# Substitutions in a minibinder against a Nosematidae transmembrane protein

The target is a transmembrane protein from Nosematidae, or possibly one domain of it.

Target sequence: MSSYDLPYACPFLSPRFFLAALFCPCYLSGVLYGRIFKRKSFSLFGFIFLPFSVYGIRRYVVDELGYEEDYEKSVLKSLCFLNSLTQDLHEMKLKRIGVYKYLSEPPPDDSSDYDF

Starting binder: DSIKELIKILAILYTIYSPLFLIDYAYDTYKWYRRLRRRYYIEALGISPEELPKYEDEIEKEVKKEVKENVKHFLIFIIFVNIFIHIFVNIFV

Computed backbone of the complex, before any changes:
Amino acid sequence: MSSYDLPYACPFLSPRFFLAALFCPCYLSGVLYGRIFKRKSFSLFGFIFLPFSVYGIRRYVVDELGYEEDYEKSVLKSLCFLNSLTQDLHEMKLKRIGVYKYLSEPPPDDSSDYDF
Amino acid sequence: DSIKELIKILAILYTIYSPLFLIDYAYDTYKWYRRLRRRYYIEALGISPEELPKYEDEIEKEVKKEVKENVKHFLIFIIFVNIFIHIFVNIFV
Repeated sequence: MSSYDLPYACPFLSPRFFLAALFCPCYLSGVLYGRIFKRKSFSLFGFIFLPFSVYGIRRYVVDELGYEEDYEKSVLKSLCFLNSLTQDLHEMKLKRIGVYKYLSEPPPDDSSDYDF
Repeated sequence: DSIKELIKILAILYTIYSPLFLIDYAYDTYKWYRRLRRRYYIEALGISPEELPKYEDEIEKEVKKEVKENVKHFLIFIIFVNIFIHIFVNIFV
């Protein structure tokens, strides 16, 4: 039904995000993980533990948007974290989810969650 | 050769500390799936936020099932990568 707008094999079609993932993958992963899961500017575990953090970021996008991607496929695609991160950044900006403005704005507060 | 010993030490530290990230990820994913299920109940099912506590047992059960599958594959990923790292280090370093 629905899937990533950016093809996995062609991350260069989103050149700004592709270059960011190419040159700063550890930093990008740390920032994305921290902002998505920790509501903080940065996560040291996200920075250190590539490609595992990239898997987490990818499952966030897949499950948030309701895409049909098996867990095994997400693991395999996360191995090439350049392509996976580029896809995630592109998709988050396109669908206006997560932290697509992660460098422009402070992280959301925990109180902004709609738990009740 | 100093570099080779450093690489071996870093590989061991990576193996020791990646289970700590598993625990952290399990907790992070649990919190996130819980938010996702609660949002589904409110937006798709039309349950008011005041009525949401009535469904907490069902939500908790569904969340734990999804978290279990996600974290299981995360664990498999950690195991696979760490085995590969140690084989590579033992052969080439």

All structures and outcomes here are computed predictions, and no binding has been measured.

## 1. Y25K and R39Q

Swap in Y25K and R39Q and the binder ends up with far weaker predicted binding. In the starting design, first-helix Y25 rests against target Y33, Y55 and G56, while R39 forms a salt bridge with target E64. The variant cannot be placed reliably, so its contacts are unknown. Putting a charge into an aromatic patch and removing a charge pair are both plausible costs.

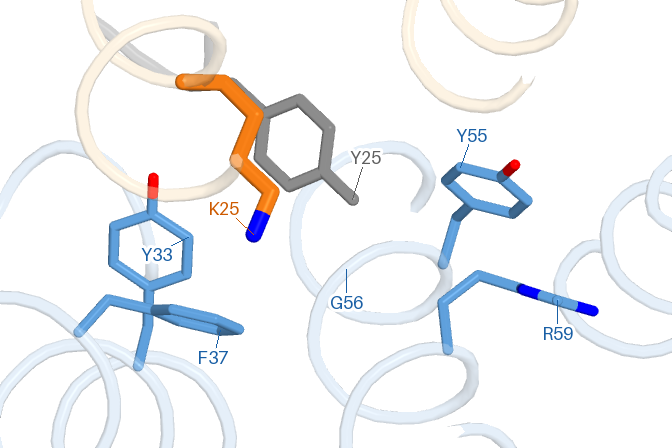
Binder Y25K near target Y33, Y55 and G56, with the old side chain gray, the new one orange and target residues blue. These views use one predicted model apiece and draw its polar contacts as dashes; the discussion ignores those that don't recur across predictions.

## 2. Y25Q and W32H

Predicted binding after Y25Q and W32H: essentially unchanged. Binder Q25 keeps only target Y33. On the same helix, H32 gives up tryptophan's contact with target F37, stays against Y60, D63 and E64, and hydrogen bonds to E64. Binder R35 also pairs with E64, while N70 loses its backbone hydrogen bond with target Y55. Gains may offset losses, and the starting design remains the running best.

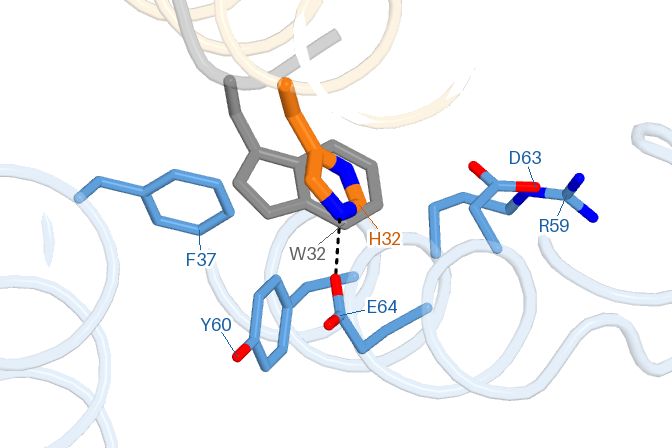
Binder W32H beside target F37, Y60, D63 and E64.

## 3. W32F and R35K

The W32F, R35K variant shows improved predicted binding. Binder F32 leaves target F37 but holds Y60, D63 and E64, and nearby L36 gains contact with E64. K35 touches Y114 in the target's tail, whereas arginine paired with D113 and sat near the like-charged target R39. A better-fitting ring or less repulsion could explain the gain. Both substitutions enter the running best.

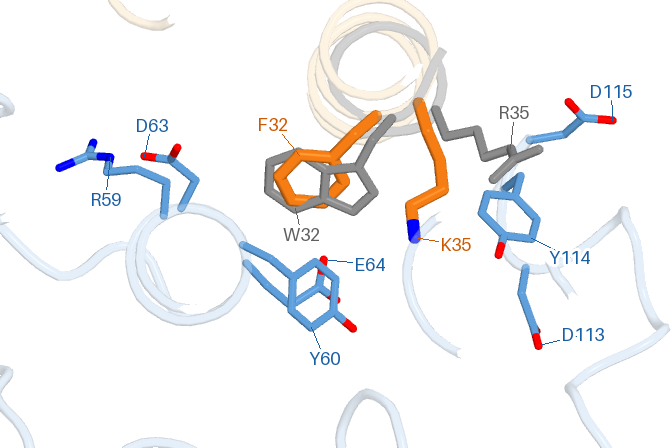
Binder W32F and R35K with target Y60, D63, E64, D113, Y114 and D115.

## 4. Y33M and F74Y

Swap in Y33M and F74Y and the binder is predicted to be weaker. Methionine at binder position 33 still touches target D63 but lacks the hydroxyl that hydrogen bonded to it. On the second helix, Y74 stays against target F52 and Y55 and adds a hydrogen bond to the F52 backbone, while binder N70 loses its backbone bond with Y55. The new bond apparently does not make up for the losses.

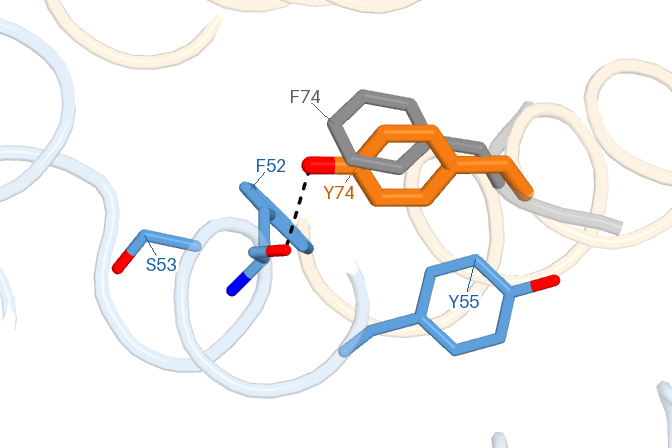
Binder F74Y beside target F52, S53 and Y55.

## 5. D28L and E43D

Predicted binding after D28L and E43D: reduced. Binder D28, on the first helix, hydrogen bonds to target Y33 and forms a salt bridge with K38. Leucine touches both but can make neither bond, although binder D24 picks up a hydrogen bond to Y33. Position 43 has no lasting target contact either way, making the lost carboxylate at 28 the likelier cause.

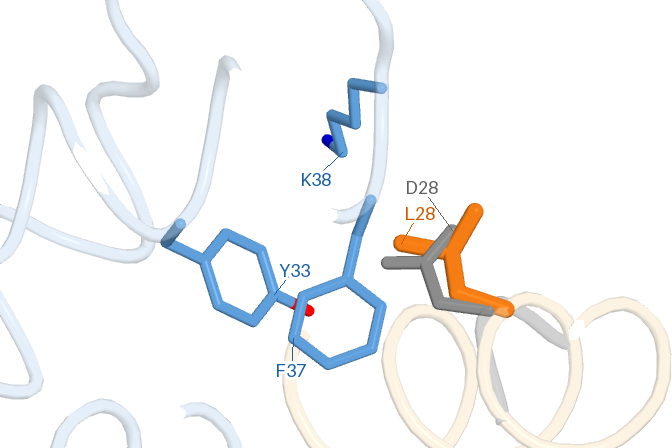
Binder D28L with target Y33, F37 and K38.

## 6. F32Y and F74L

The F32Y, F74L variant shows about the same predicted binding as the running best, which stays in place. Binder Y32 keeps target Y60 and trades packing on D63 and E64 for hydrogen bonds to E64. L74 still meets target F52 and Y55, suggesting that a nonpolar side chain can serve here without a ring.

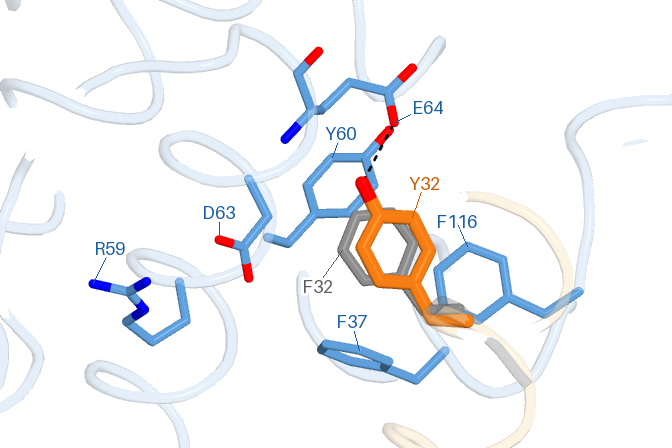
Binder F32Y near target Y60, D63 and E64.

## 7. Y25E and K31R

Swap in Y25E and K31R and the modelled binder ends up weaker. Binder E25 keeps target Y33 and hydrogen bonds to the G56 backbone but leaves Y55. R31 reaches the backbone of target F37, which lysine only grazed, and touches F116. Since neutral glutamine was tolerated at 25 in design 2, a charge beside these aromatic residues may be the problem.

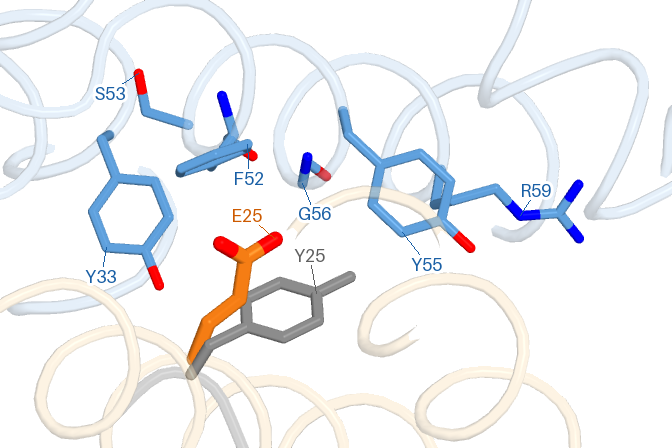
Binder Y25E near target Y33, Y55 and G56.

## 8. R39S and N82Y

Predicted binding after R39S and N82Y: reduced. Short, neutral serine cannot replace binder R39's salt bridge with target E64, and binder L36 loses E64 too. On the second helix, N82 only brushed target F52, and tyrosine finds no stable partner. The loosened hold on E64 is the more evident explanation.

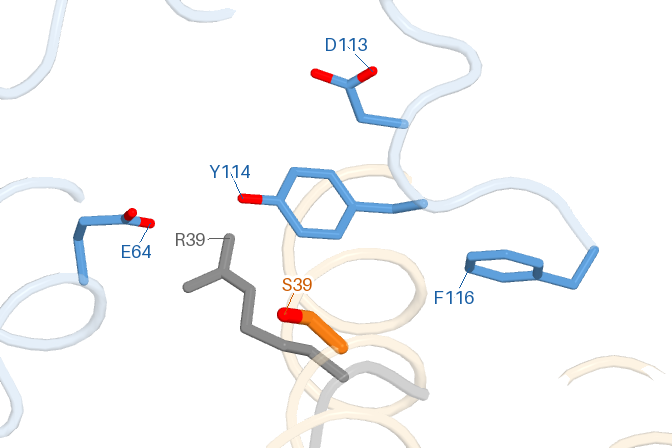
Binder R39S with target E64, D113, Y114 and F116.

## 9. D24E and L36K

The D24E, L36K variant shows reduced predicted binding. Binder E24 preserves the salt bridge with target K38 and the contact with F45. K36 keeps target D63 but loses E64, forming no salt bridge despite these acidic neighbours. Leucine's nonpolar surface may suit the site better, though the contacts change too little to explain the decline well.

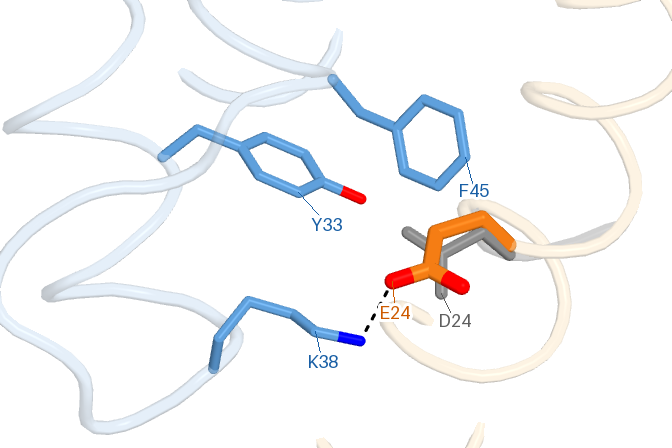
Binder D24E with target Y33, K38 and F45.

## 10. Y14I and F32E

Swap in Y14I and F32E and the binder is expected to be weaker. Early in the first helix, Y14 lies against target F49 and F52, and the shorter isoleucine loses both. Binder E32 keeps target Y60, touches F37 and pairs with target R39, but leaves D63 and E64, which probably repel it. Either lost ring could matter.

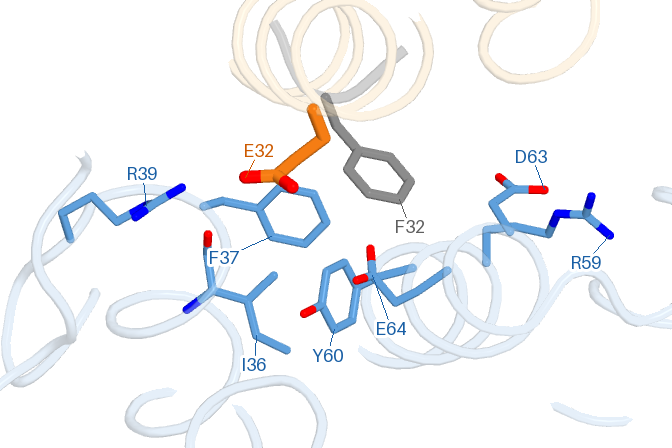
Binder F32E among target F37, R39, Y60, D63 and E64.

## 11. L36M and F74L

Predicted binding after L36M and F74L: about level with the running best, so neither is kept. Binder L74 again maintains contact with target F52 and Y55. M36 keeps target D63 and loses E64, just as lysine did. That lost contact alone therefore seems insufficient to explain design 9.

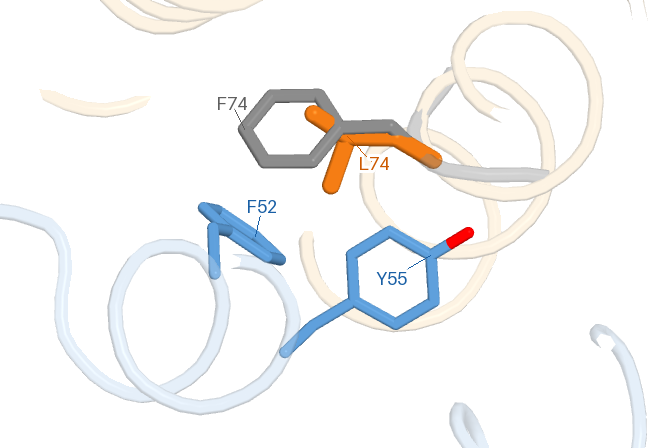
Binder F74L against target F52 and Y55.

## 12. R39K and E43F

The R39K, E43F variant shows essentially unchanged predicted binding and is not carried forward. Binder K39 preserves the salt bridge with target E64, suggesting that either long, positive side chain will do. Both K39 and F43 gain contact with F116 at the tip of the target's tail, with no evident benefit.

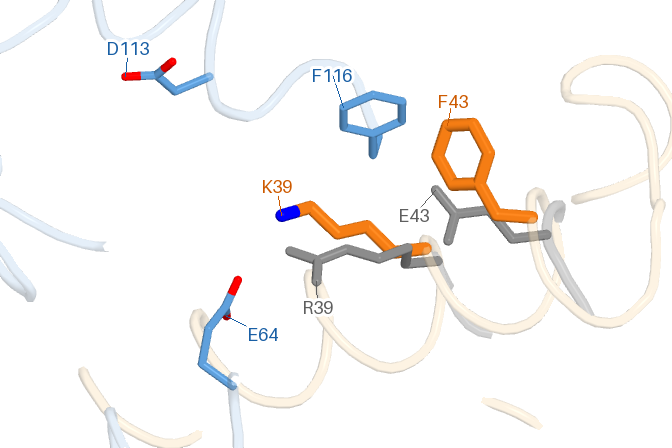
Binder R39K and E43F with target E64, D113 and F116.

## 13. F74I and I78Y

Swap in F74I and I78Y and predicted binding ends up weaker. Binder I74 still touches target F52 and Y55, and Y78, a helical turn along, still touches F52, so the contacts offer no explanation. Isoleucine's branching near the backbone or tyrosine's bulk may fit poorly around F52.

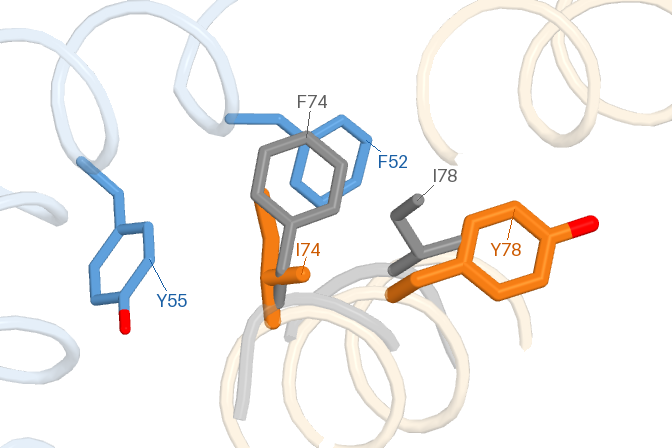
Binder F74I and I78Y beside target F52 and Y55.

## 14. S18I and L20I

Predicted binding after S18I and L20I: reduced. Binder I18 loses serine's contact with target F49, while position 20 only skims F45 before and after. Nearby, binder Y17 loses F49, and F21 loses target Y33 and S53. The substitutions may shift this stretch of the first helix enough to unseat its aromatic residues.

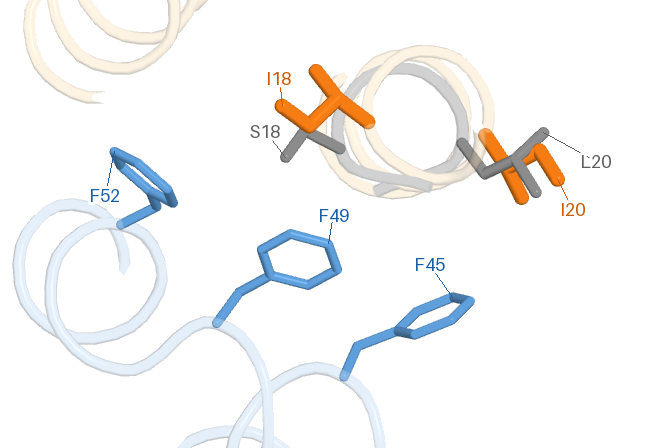
Binder S18I and L20I near target F45, F49 and F52.

## 15. Y17F and N70M

The Y17F, N70M variant shows greatly reduced predicted binding. Binder F17 touches target F49 just as tyrosine did. On the second helix, M70 stays against target Y55 and Y71 and reaches R59, but loses all of asparagine's hydrogen bonding to Y55. That polar anchor is the likelier loss, though the substitutions are not tested separately.

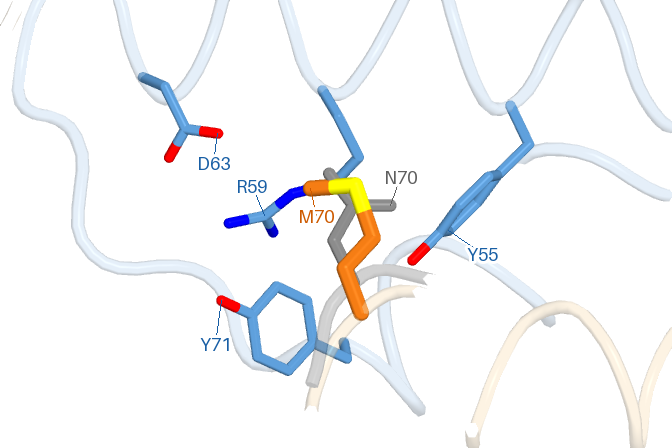
Binder N70M with target Y55, R59, D63 and Y71.

## 16. Y25F and F74Y

Swap in Y25F and F74Y and the binder is predicted to be far weaker. Binder F25 keeps target Y55 and G56 but loses Y33, which even glutamine retained. Y74 still meets target F52 and Y55, without the hydrogen bond it made in design 4. In both Y74 designs, binder N70 loses its backbone bond with Y55. The added hydroxyl may disturb that region, although design 2 tolerated the same loss.

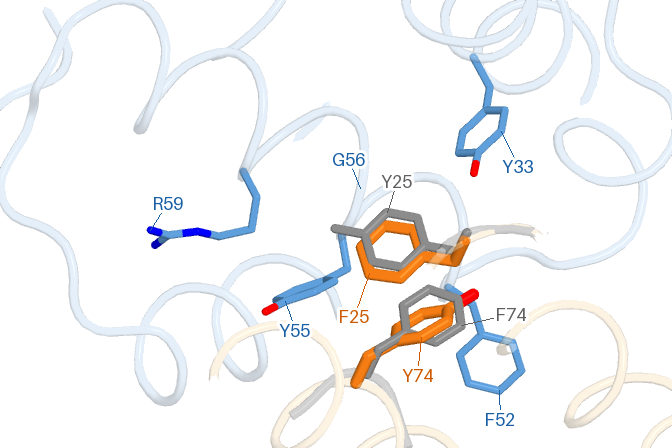
Binder Y25F and F74Y with target Y33, F52, Y55 and G56.

## 17. F21L and D24S

Predicted binding after F21L and D24S: reduced. Binder F21 nestles among target Y33, F45, F49, F52 and S53, whereas leucine reaches only F45 and F49. Binder S24 replaces the salt bridge to target K38 with a hydrogen bond and loses F45. Both smaller side chains plausibly weaken the grip.

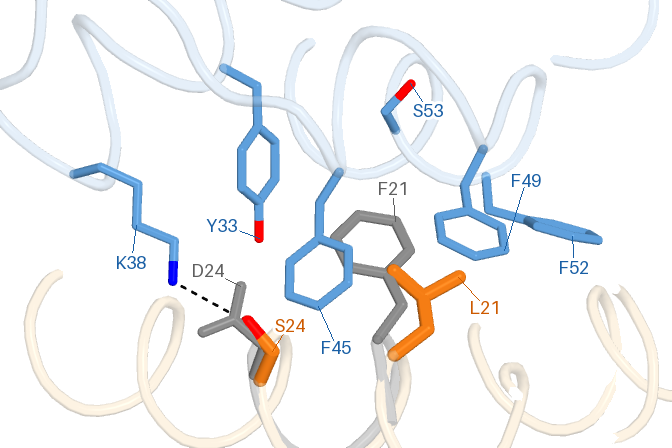
Binder F21L and D24S among target Y33, K38, F45, F49, F52 and S53.

## 18. D1S and Y17G

The D1S, Y17G variant shows improved predicted binding. The binder's first residue has no lasting target contact in either form. Glycine at 17 gives up tyrosine's packing on target F49 and only grazes the surface. However, binder Y14 gains packing and a backbone hydrogen bond at target I48, and L20 settles onto F45. Removing the ring may let its neighbours approach more closely. Both substitutions join the running best.

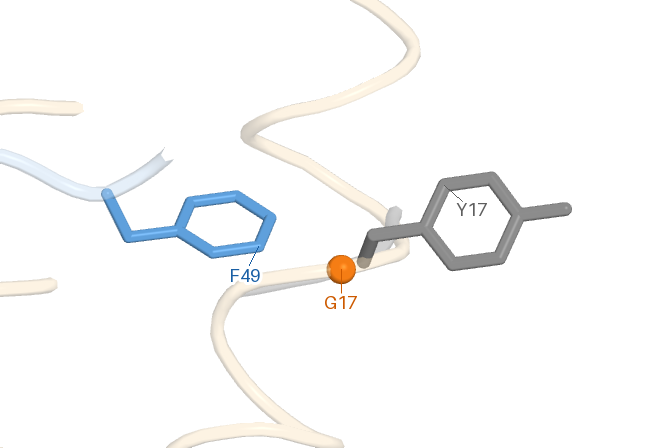
Binder Y17G beside target F49.

## 19. D28A and F77P

Swap in D28A and F77P and the binder ends up far weaker in the prediction. Binder A28 loses the bonds to target Y33 and K38, keeping only F37. F77 spans target P51, F52, Y55, V75, S78 and L79, while proline retains just F52 and V75 and may also distort the second helix. The drop exceeds that with D28L, suggesting that proline contributes.

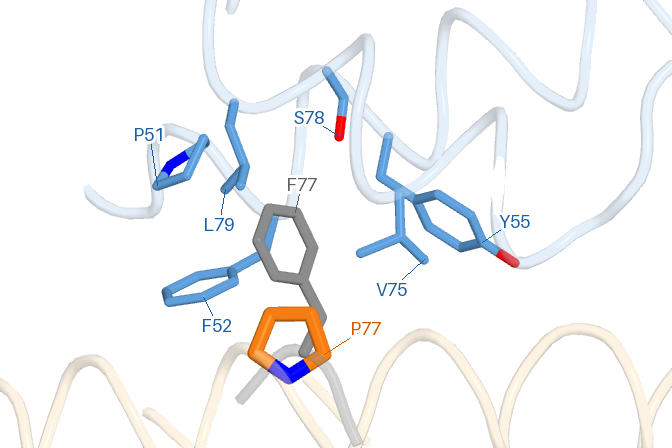
Binder F77P with target P51, F52, Y55, V75, S78 and L79.

## The final design

The best overall is design 18, which carries D1S, Y17G, W32F and R35K. It has a confidently modelled interface and is predicted to bind far better than the starting design.

Final binder: SSIKELIKILAILYTIGSPLFLIDYAYDTYKFYRKLRRRYYIEALGISPEELPKYEDEIEKEVKKEVKENVKHFLIFIIFVNIFIHIFVNIFV

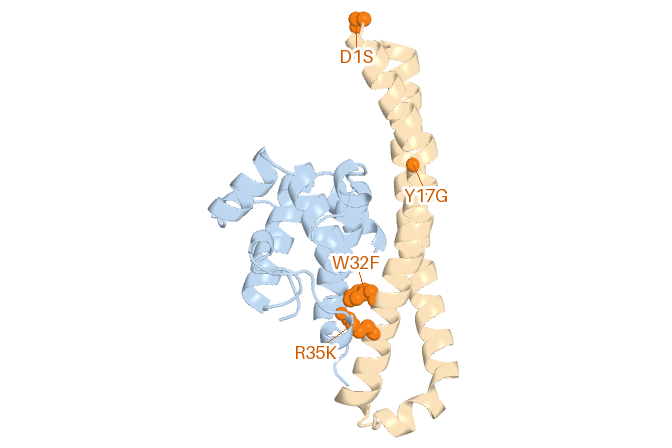
The final complex, with the target pale blue, the binder pale orange and side chains that differ from the start as orange spheres.

## What this target wants from a binder

The predictions favor nonpolar packing around target F45, F49, F52 and Y55, supplied by binder Y14, F21, Y25, F74 and F77, with I78 and V81 alongside. Leucine also serves at 74. At 32, an uncharged ring suits target Y60, D63 and E64, and leucine or methionine suits 36. Glycine at 17 appears to leave room for neighbouring contacts.

They also favor specific polar partners: aspartates at binder 24 and 28 for target K38, tyrosine at binder 33 for target D63, arginine or lysine at 39 for target E64, and asparagine at 70 for target Y55.

The predictions weigh against removing those partners, shrinking binder 14 or 21, and introducing a charge at 25, an acid at 32, tyrosine at 74 or proline at 77. Extra contact with target F116 brings no evident gain. Because the substitutions come in pairs, these single-position preferences remain inferences.